Fitting an antibody Fv to a helix and loop site on phosphoglycolate phosphatase

This site on phosphoglycolate phosphatase from the Bacillus cereus group posed a mixed chemical problem. Acidic and basic side chains lay among aromatic and aliphatic ones, so a binder had to cover nonpolar surface without burying unpaired charges. All structures and binding outcomes here came from computation rather than experiment.

Target: MPQTKYRYAATSSRKTWLDLTKCAVIGDRWTDIVAGATVHATTILVRTGAGYDALHTYRDKWAHIEPNYIAENFEDATNWVLNQL

Starting Fv: VH: DVQLQESGPSLVKPSQTLSLTCSVTGDSVSSDIWSWIRKFPGNRLEYMGYVNSEGITYYNPSLKSRISITRDTSKNQYYLDLNSVTTEDTATYYCANLESGYWGQGTLVTVSA VL: DIVLTQSPATLSVTPGNSVSLSCRASQSVQNLLHWYQQKSHESPRLLIKYASTLDSGIPSRFRGRGRGTRFRLSINSVETEDFGMYFCQQDYRVPITFGGGTKLEIK

The two are predicted to dock like this:
């Protein structure tokens, strides 16, 4: 699993990069959580929308993955992420 | 406010199918997630399953060969069918929306010869 | 299946006193632990969702806390309307399961 530092190679006088291990993936689909876990990002499953099904109907599809947080809704997810910073 | 009301027979014979209706008002059964839960004598609660906004179902594996949950969006109702019942299926049956915390009043179904 | 073990099975309290109810999960449920109240001849009523969030309309004397495997429901200054059964429920892992309940009764 690559931990990828995105390196913005620019014509400017400074470098900018994105460390995906310091990013959060917030999603309501199990495929979102798997994608985030693959790059070692923080993963938050939101129960609204498809999130309930991800935990129940589809749990077997991603049984080996544990999200970092399961949020009631998007507002709860964003509040949790901000409190981790 | 959302209201749920169970209806159906109070007595079912062994080997028959237990069939219940949940009538929903204040929300559409075509949106959100709609569950069946039962409470046995002795206060043990068992989650049975749900139907979601797209009509996709989840069933407790302990019941999966016997349970069917369906809906009729035009009547704003959803249904429980439990096949091949035994006296061990005697319980109070609830329909519920667990995310919002709304439950029906419950209906006691006795399975007896 | 995740087993939720509630203790004590029965708790006797004089109105005005405070109590704390326990729910222990056989494996982590993160914060997906919810509390219900059920009075005689009534439907379950959601009190606390996601371990610590009060449902709308629930009095502030109710408080939930915990994460992982250990959870508590506290009632500060019990009122006569609070007597009844209390259940914890998890929906982190299928199947969804409930605890065996704690009966809160008048002393």
């Amino acid at each position: 699993m690559p931990q990828t530092k995105y390196r913005y190679a620019a014509t400017s006088s400074r470098k900018t990069w994105l460390d995906l291990t310091k990013c959060a993936v917030i999603g309501d689909r199990w495929t979102d959580i798997v994608a985030g876990a693959t790059v070692h990002a923080t993963t938050i499953l939101v129960r609204t929308g498809a999130g309930y099904d991800a935990l129940h109907t589809y749990r077997d599809k991603w049984a080996h993955i544990e999200p970092n947080y399961i949020a009631e809704n998007f507002e709860d997810a964003t509040n949790w992420v901000l409190n981790q910073l | 406010d959302v209201q749920l009301q169970e209806s159906g027979p109070s007595l079912v014979k062994p080997s028959q199918t237990l069939s219940l209706t949940c009538s929903v008002t204040g929300d559409s059964v075509s949106s959100d997630i709609w569950s069946w839960i039962r409470k046995f004598p002795g206060n043990r609660l068992e989650y049975m399953g749900y139907v979601n906004s797209e009509g996709i179902t989840y069933y407790n594996p302990s019941l999966k060969s016997r349970i069917s949950i369906t809906r009729d969006t035009s009547k704003n109702q959803y249904y429980l069918d439990l096949n091949s019942v035994t006296t061990e299926d005697t319980a109070t049956y609830y329909c519920a929306n667990l995310e919002s915390g709304y439950w029906g009043q419950g209906t006691l179904v006795t399975v007896s010869a | 299946d995740i087993v939720l073990t509630q203790s004590p099975a029965t708790l006797s309290v004089t109105p005005g006193n405070s109590v704390s109810l326990s729910c222990r999960a056989s494996q982590s449920v993160q914060n997906l632990l919810h509390w219900y109240q059920q009075k005689s001849h009534e439907s379950p009523r959601l009190l606390i969702k996601y371990a610590s969030t009060l449902d709308s309309g629930i009095p502030s004397r109710f408080r939930g806390r915990g994460r992982g495997t250990r959870f508590r429901l506290s009632i500060n200054s019990v009122e006569t309307e609070d007597f009844g059964m209390y259940f914890c429920q998890q929906d982190y892992r299928v199947p969804i399961t409930f605890g065996g309940g704690t009966k809160l009764e008048i002393k």

Numbering runs sequentially along each chain, without an antibody numbering scheme.

1. With light-chain R93M, the complex was predicted to be looser than with the starting design. In CDR-L3, Arg93 had formed a salt bridge with target Glu66, although it also sat near the like-charged target Arg59. Methionine found no steady contact, so the bridge was probably lost without compensation in this background. The start remained the working design.

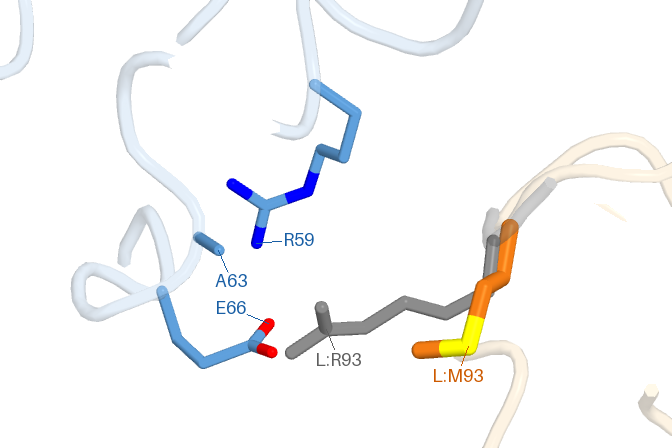
Light-chain R93M beside target Arg59, Ala63 and Glu66, with the old side chain gray, the new one orange and the target blue. Dashes in these pictures mark polar contacts in a single prediction; the text follows the consensus of the predictions, so the two can differ.

2. The light-chain Y50D mutant was predicted to bind better and became the working design. The CDR-L2 tyrosine had rested against target Arg47 and Glu72, whereas aspartate formed a salt bridge with Arg47. Heavy-chain Glu99 and light-chain Asp91 lost their own bridges to that arginine, suggesting that a well-placed carboxylate was enough.

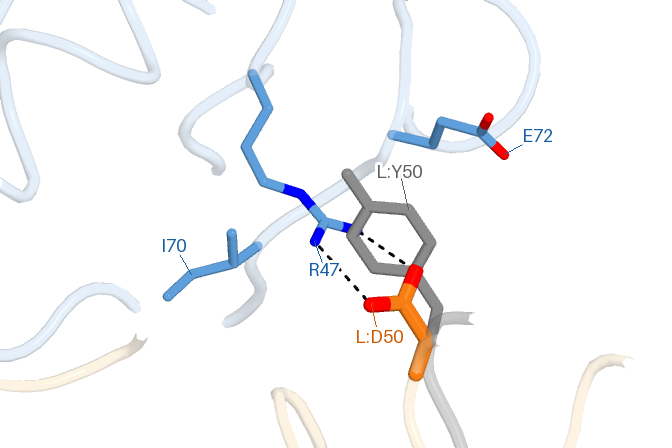
Light-chain Y50D with target Arg47, Ile70 and Glu72.

3. Heavy-chain I56H with light-chain I96F gave a complex expected to bind far less tightly than the working design. The isoleucines had lain against the target helix, the heavy-chain one at Asp53 and Thr57 and the light-chain one at His56. Rings may have crowded it, but no reliable pose emerged to show that.

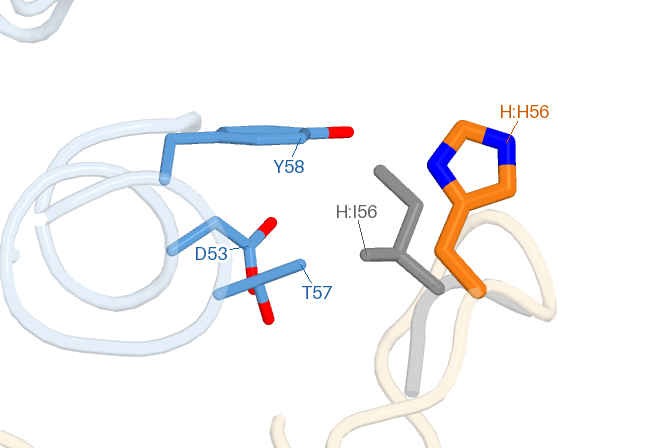
Heavy-chain I56H laid onto the earlier pose, near target Asp53, Thr57 and Tyr58.

4. Heavy-chain I56Y/Y58H with light-chain I96H looked like a large downgrade in silico. Both isoleucines again became rings, and heavy-chain Tyr58, which had leaned on target His56, became smaller and more polar. The binding mode was too uncertain to assign blame, and the mutant was dropped.

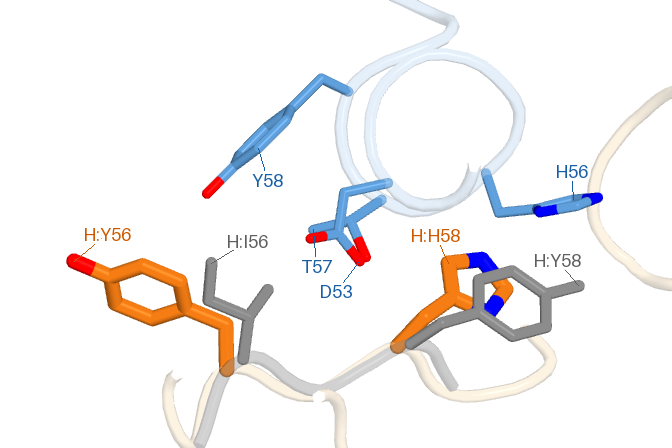
Heavy-chain I56Y/Y58H laid onto the earlier pose, near target Asp53, His56, Thr57 and Tyr58.

5. Heavy-chain Y50D with light-chain Q30L/D50T was predicted to lower affinity sharply. Heavy-chain Tyr50 had touched target Tyr52 and His56 and hydrogen-bonded to Asp53, while aspartate held nothing steadily. Light-chain Leu30 traded a hydrogen bond to the target Pro67 backbone for packing on Ile70. Light-chain Thr50 bonded to target Glu72 but gave up the Arg47 bridge. Any of these losses could have mattered.

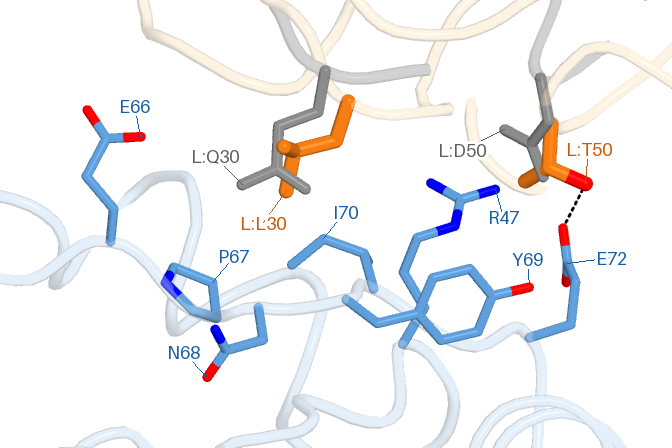
Light-chain Q30L/D50T with target Arg47, Pro67, Ile70 and Glu72.

6. With heavy-chain Y50M and light-chain V94T, the modelled complex was likely tighter, and both changes were kept. Flexible Met50 settled against target His56 and Thr57, giving up the tyrosine's hydrogen bond to Asp53. Thr94 retained valine's contact with target His56, reached Arg59 and hydrogen-bonded to Asp60. Adding a hydroxyl without adding bulk plausibly suited this polar helix, though neither change was tested alone.

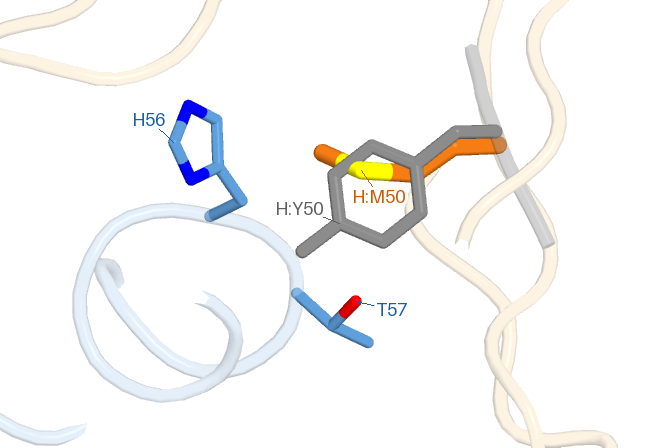
Heavy-chain Y50M near target His56 and Thr57, with the old binder laid onto the new pose.

7. The heavy-chain N52L/I56V/L98I mutant was predicted to bind much worse and could not be placed with confidence. Asn52 had hydrogen-bonded to target Asp53 and Tyr58, which a leucine side chain cannot do. Ile56 had covered target Thr57 and Tyr58, while Leu98 only grazed target Tyr52. Losing the amide was a plausible but unproven cause.

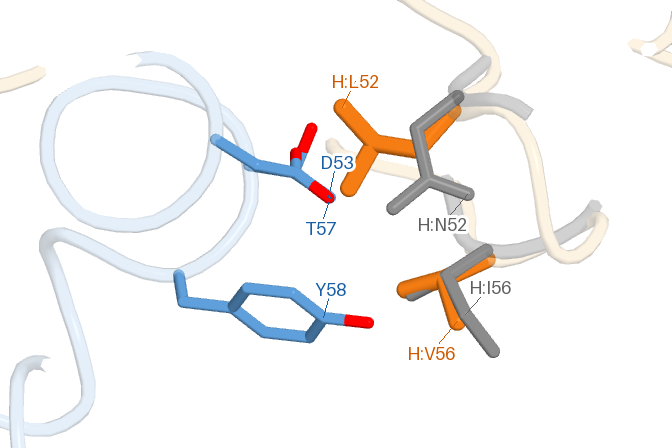
Heavy-chain N52L/I56V laid onto the earlier pose, near target Asp53, Thr57 and Tyr58.

8. Heavy-chain Y58L with light-chain D91Q gave a complex computed to bind far less tightly. Leu58 reached target His56, where the tyrosine had only brushed Thr57 and Asp60. Gln91 stayed against target His56, as aspartate had, and hydrogen-bonded to it through backbone. Hydrogen bonds to target Tyr52, Tyr58 and Ile70 disappeared elsewhere, so the cost may have been indirect.

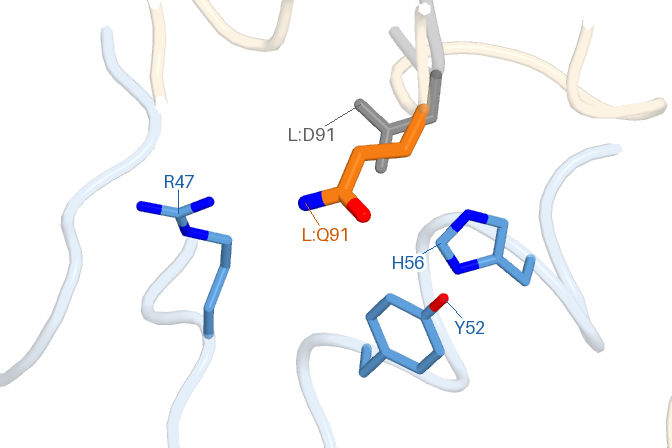
Light-chain D91Q with target Arg47, Tyr52 and His56.

9. Heavy-chain T57D with light-chain Y92K/R93K looked like a steep downgrade in the model. Heavy-chain position 57 stayed peripheral. Lys92 bridged to target Glu66 and kept the Ile70 contact, but lost tyrosine's backbone hydrogen bond to Arg59. Lys93 hardly reached target Glu66 and lacked arginine's bond to the Ala63 backbone. Relocating the salt bridge apparently did not make up for these losses.

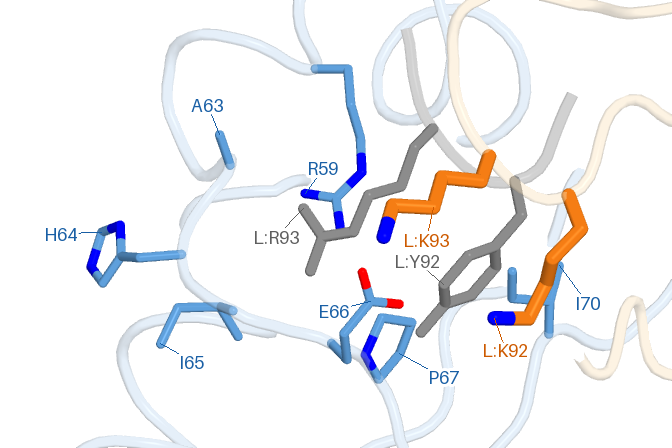
Light-chain Y92K/R93K with target Arg59, Ala63, Glu66 and Ile70.

10. Heavy-chain E99K with light-chain T94W was predicted to be strongly affinity-lowering. In CDR-H3, Lys99 preserved glutamate's packing and backbone hydrogen bond with target Tyr52. Trp94 kept none of threonine's contacts with target His56, Arg59 and Asp60. That pointed to an oversized indole, although the charge reversal could also have contributed.

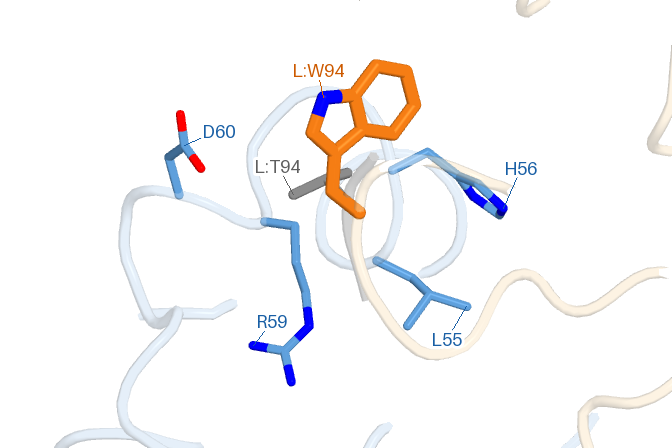
Light-chain T94W with target Leu55, His56, Arg59 and Asp60.

11. With light-chain R93Y alone, the predicted complex was much looser and had no dependable pose. Arginine's links to target Glu66 and the Ala63 backbone were presumably lost, and a rigid ring may have been unable to settle in their place.

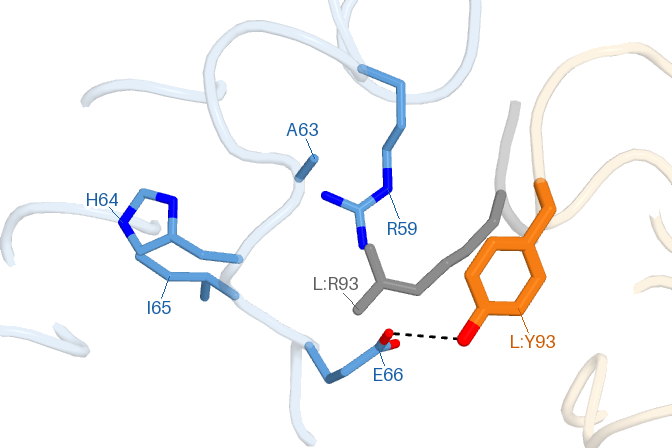
Light-chain R93Y with target Arg59, Ala63 and Glu66.

12. The light-chain D50L/Y92G mutant was expected to bind far worse. Leu50 lay against target Glu72 instead of pairing with Arg47. Gly92 lost tyrosine's hydrogen bonds to target Arg59 and Glu66 and most of its contact with Ile70. Light-chain Asp91 regained a bridge to target Arg47, which was apparently not enough.

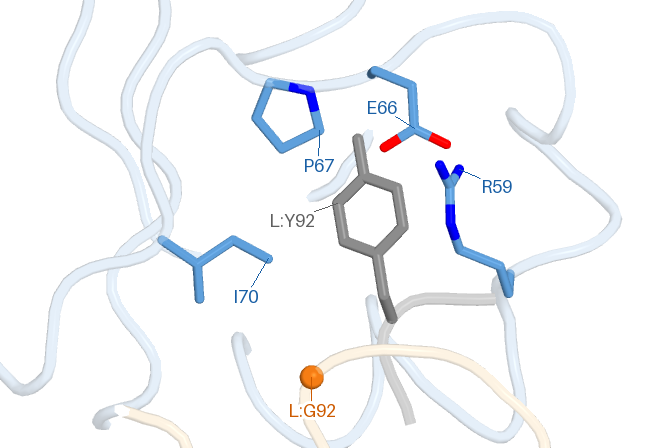
Light-chain Y92G with target Arg59, Glu66, Pro67 and Ile70.

13. Heavy-chain E54D/E99Q with light-chain R93M gave a complex predicted to bind more tightly, and this became the working design. Asp54 lost a hydrogen bond to target Tyr58 and sat near the like-charged Asp53, hardly an obvious gain. Gln99 kept the contacts with target Tyr52 while shedding a charge. Unlike in the first mutant, Met93 packed against target Arg59 and Ala63. Relief of the repulsion from Arg59, together with this packing, may have offset the lost Glu66 bridge, but the three changes were not separated.

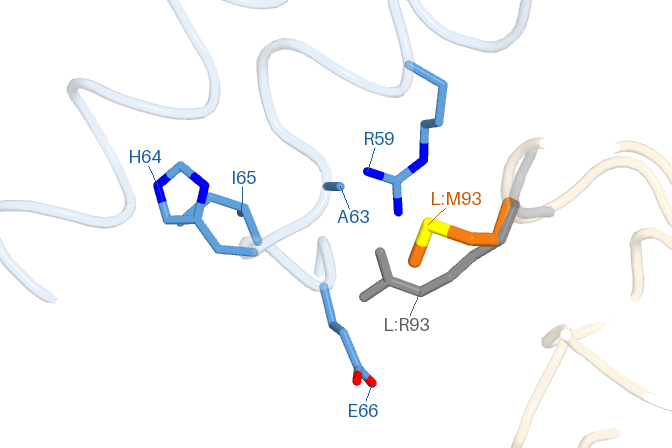
Light-chain R93M with target Arg59, Ala63 and Glu66.

14. Heavy-chain I56M/Y58W with light-chain T94Y looked like a major downgrade in silico, with no trustworthy pose. The original residues had lined the target helix, Ile56 at Thr57 and Tyr58, heavy-chain Tyr58 at Asp60, and Thr94 at His56, Arg59 and Asp60. Longer or larger side chains may have overfilled this face.

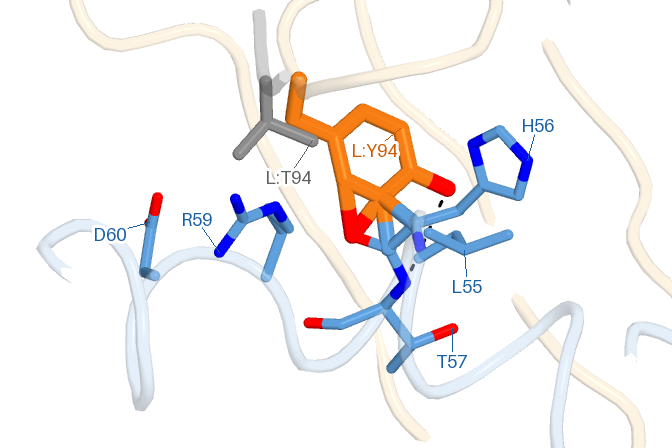
Light-chain T94Y with target His56, Arg59 and Asp60.

15. Heavy-chain I33L with light-chain L32M/D50N was predicted to reduce affinity greatly. Leu33 kept isoleucine's contacts with target Tyr52 and Asp53. Met32 stayed on target Ile70 but shifted from Leu55 to Arg47. Asn50 hydrogen-bonded to target Arg47 and Glu72, yet a neutral amide was probably a poor substitute for the salt bridge.

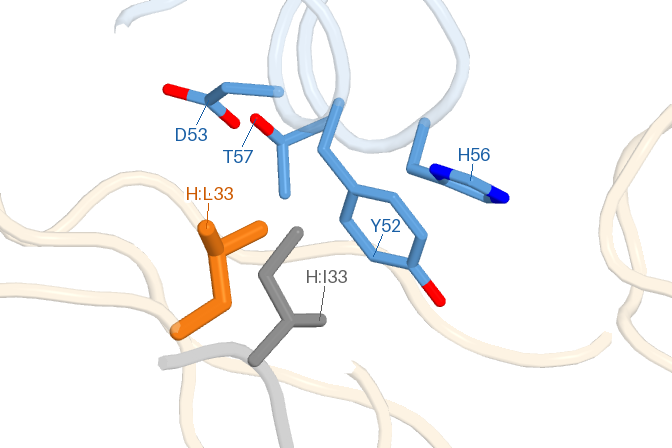
Heavy-chain I33L with target Tyr52, Asp53, His56 and Thr57.

16. With heavy-chain I33D/Y58A, the modelled complex was likely far looser. In CDR-H1, Asp33 still touched target Tyr52 but put a negative charge beside Asp53, which lost its hydrogen bond from heavy-chain Asn52. Ala58 touched target Thr57 instead of Asp60. Repulsion and reduced packing were both plausible causes.

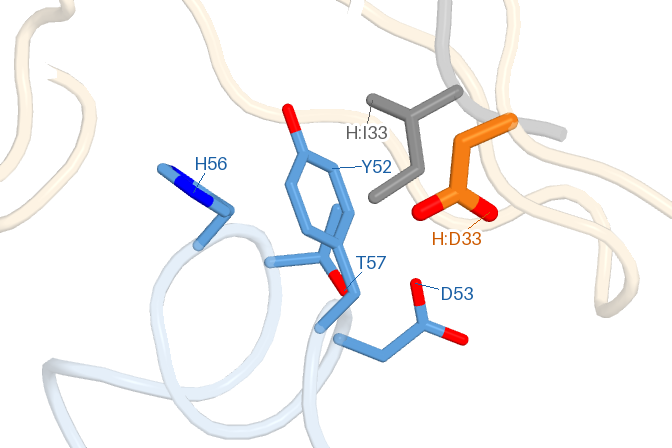
Heavy-chain I33D with target Tyr52, Asp53, His56 and Thr57.

17. The light-chain Q30F/L32R mutant was predicted to bind much worse and yielded no convincing pose. In CDR-L1, Gln30 had hydrogen-bonded to the backbone of target Pro67 and Ile70, and Leu32 had rested on target Leu55 and Ile70. Phenylalanine could not supply those bonds, and arginine probably put a charge on a nonpolar patch.

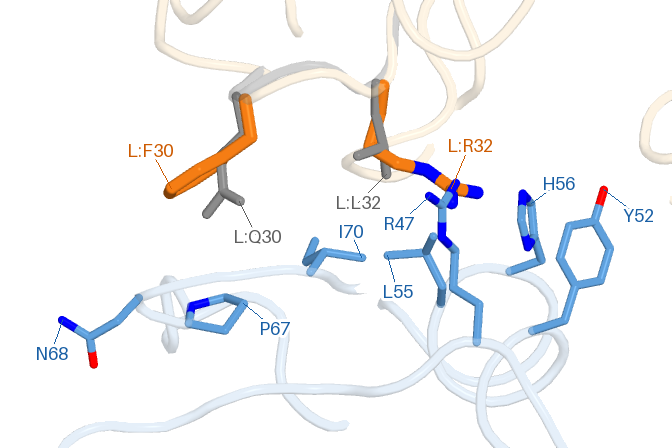
Light-chain Q30F/L32R laid onto the earlier pose, near target Arg47, Leu55, Pro67 and Ile70.

The best design was mutant 13, carrying heavy-chain Y50M/E54D/E99Q and light-chain Y50D/R93M/V94T. It had a confidently modelled interface and was predicted to bind far better than the start.

Final Fv: VH: DVQLQESGPSLVKPSQTLSLTCSVTGDSVSSDIWSWIRKFPGNRLEYMGMVNSDGITYYNPSLKSRISITRDTSKNQYYLDLNSVTTEDTATYYCANLQSGYWGQGTLVTVSA VL: DIVLTQSPATLSVTPGNSVSLSCRASQSVQNLLHWYQQKSHESPRLLIKDASTLDSGIPSRFRGRGRGTRFRLSINSVETEDFGMYFCQQDYMTPITFGGGTKLEIK

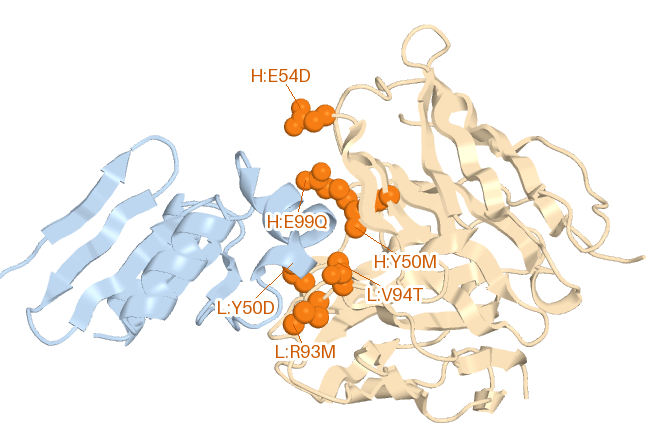
The whole final complex, with the target pale blue, the binder pale orange and side chains that differ from the start as orange spheres.

The predictions favored a carboxylate at light-chain 50 facing target Arg47, the only gain traced to a single change. Along the target helix from Tyr52 to Asp60, they favored moderate nonpolar side chains (heavy-chain Ile33, Met50 and Ile56) mixed with compact hydrogen-bonding ones (heavy-chain Asn52, light-chain Asp91 and Thr94). Heavy-chain Gln99 covered target Tyr52, and heavy-chain Tyr58 covered Asp60. Around target Ile70, the preferred set was light-chain Gln30 for backbone hydrogen bonds, with Leu32 and Tyr92 for packing. Methionine at light-chain 93 was favored only in the later background, where it lay against target Arg59 and Ala63.

The predictions argued against rings at heavy-chain 56 or light-chain 93, 94 and 96, an acid at heavy-chain 33, and neutralizing light-chain Asp50. Apart from the ring at 93, these warnings all came from combined changes and remain tentative for any one position.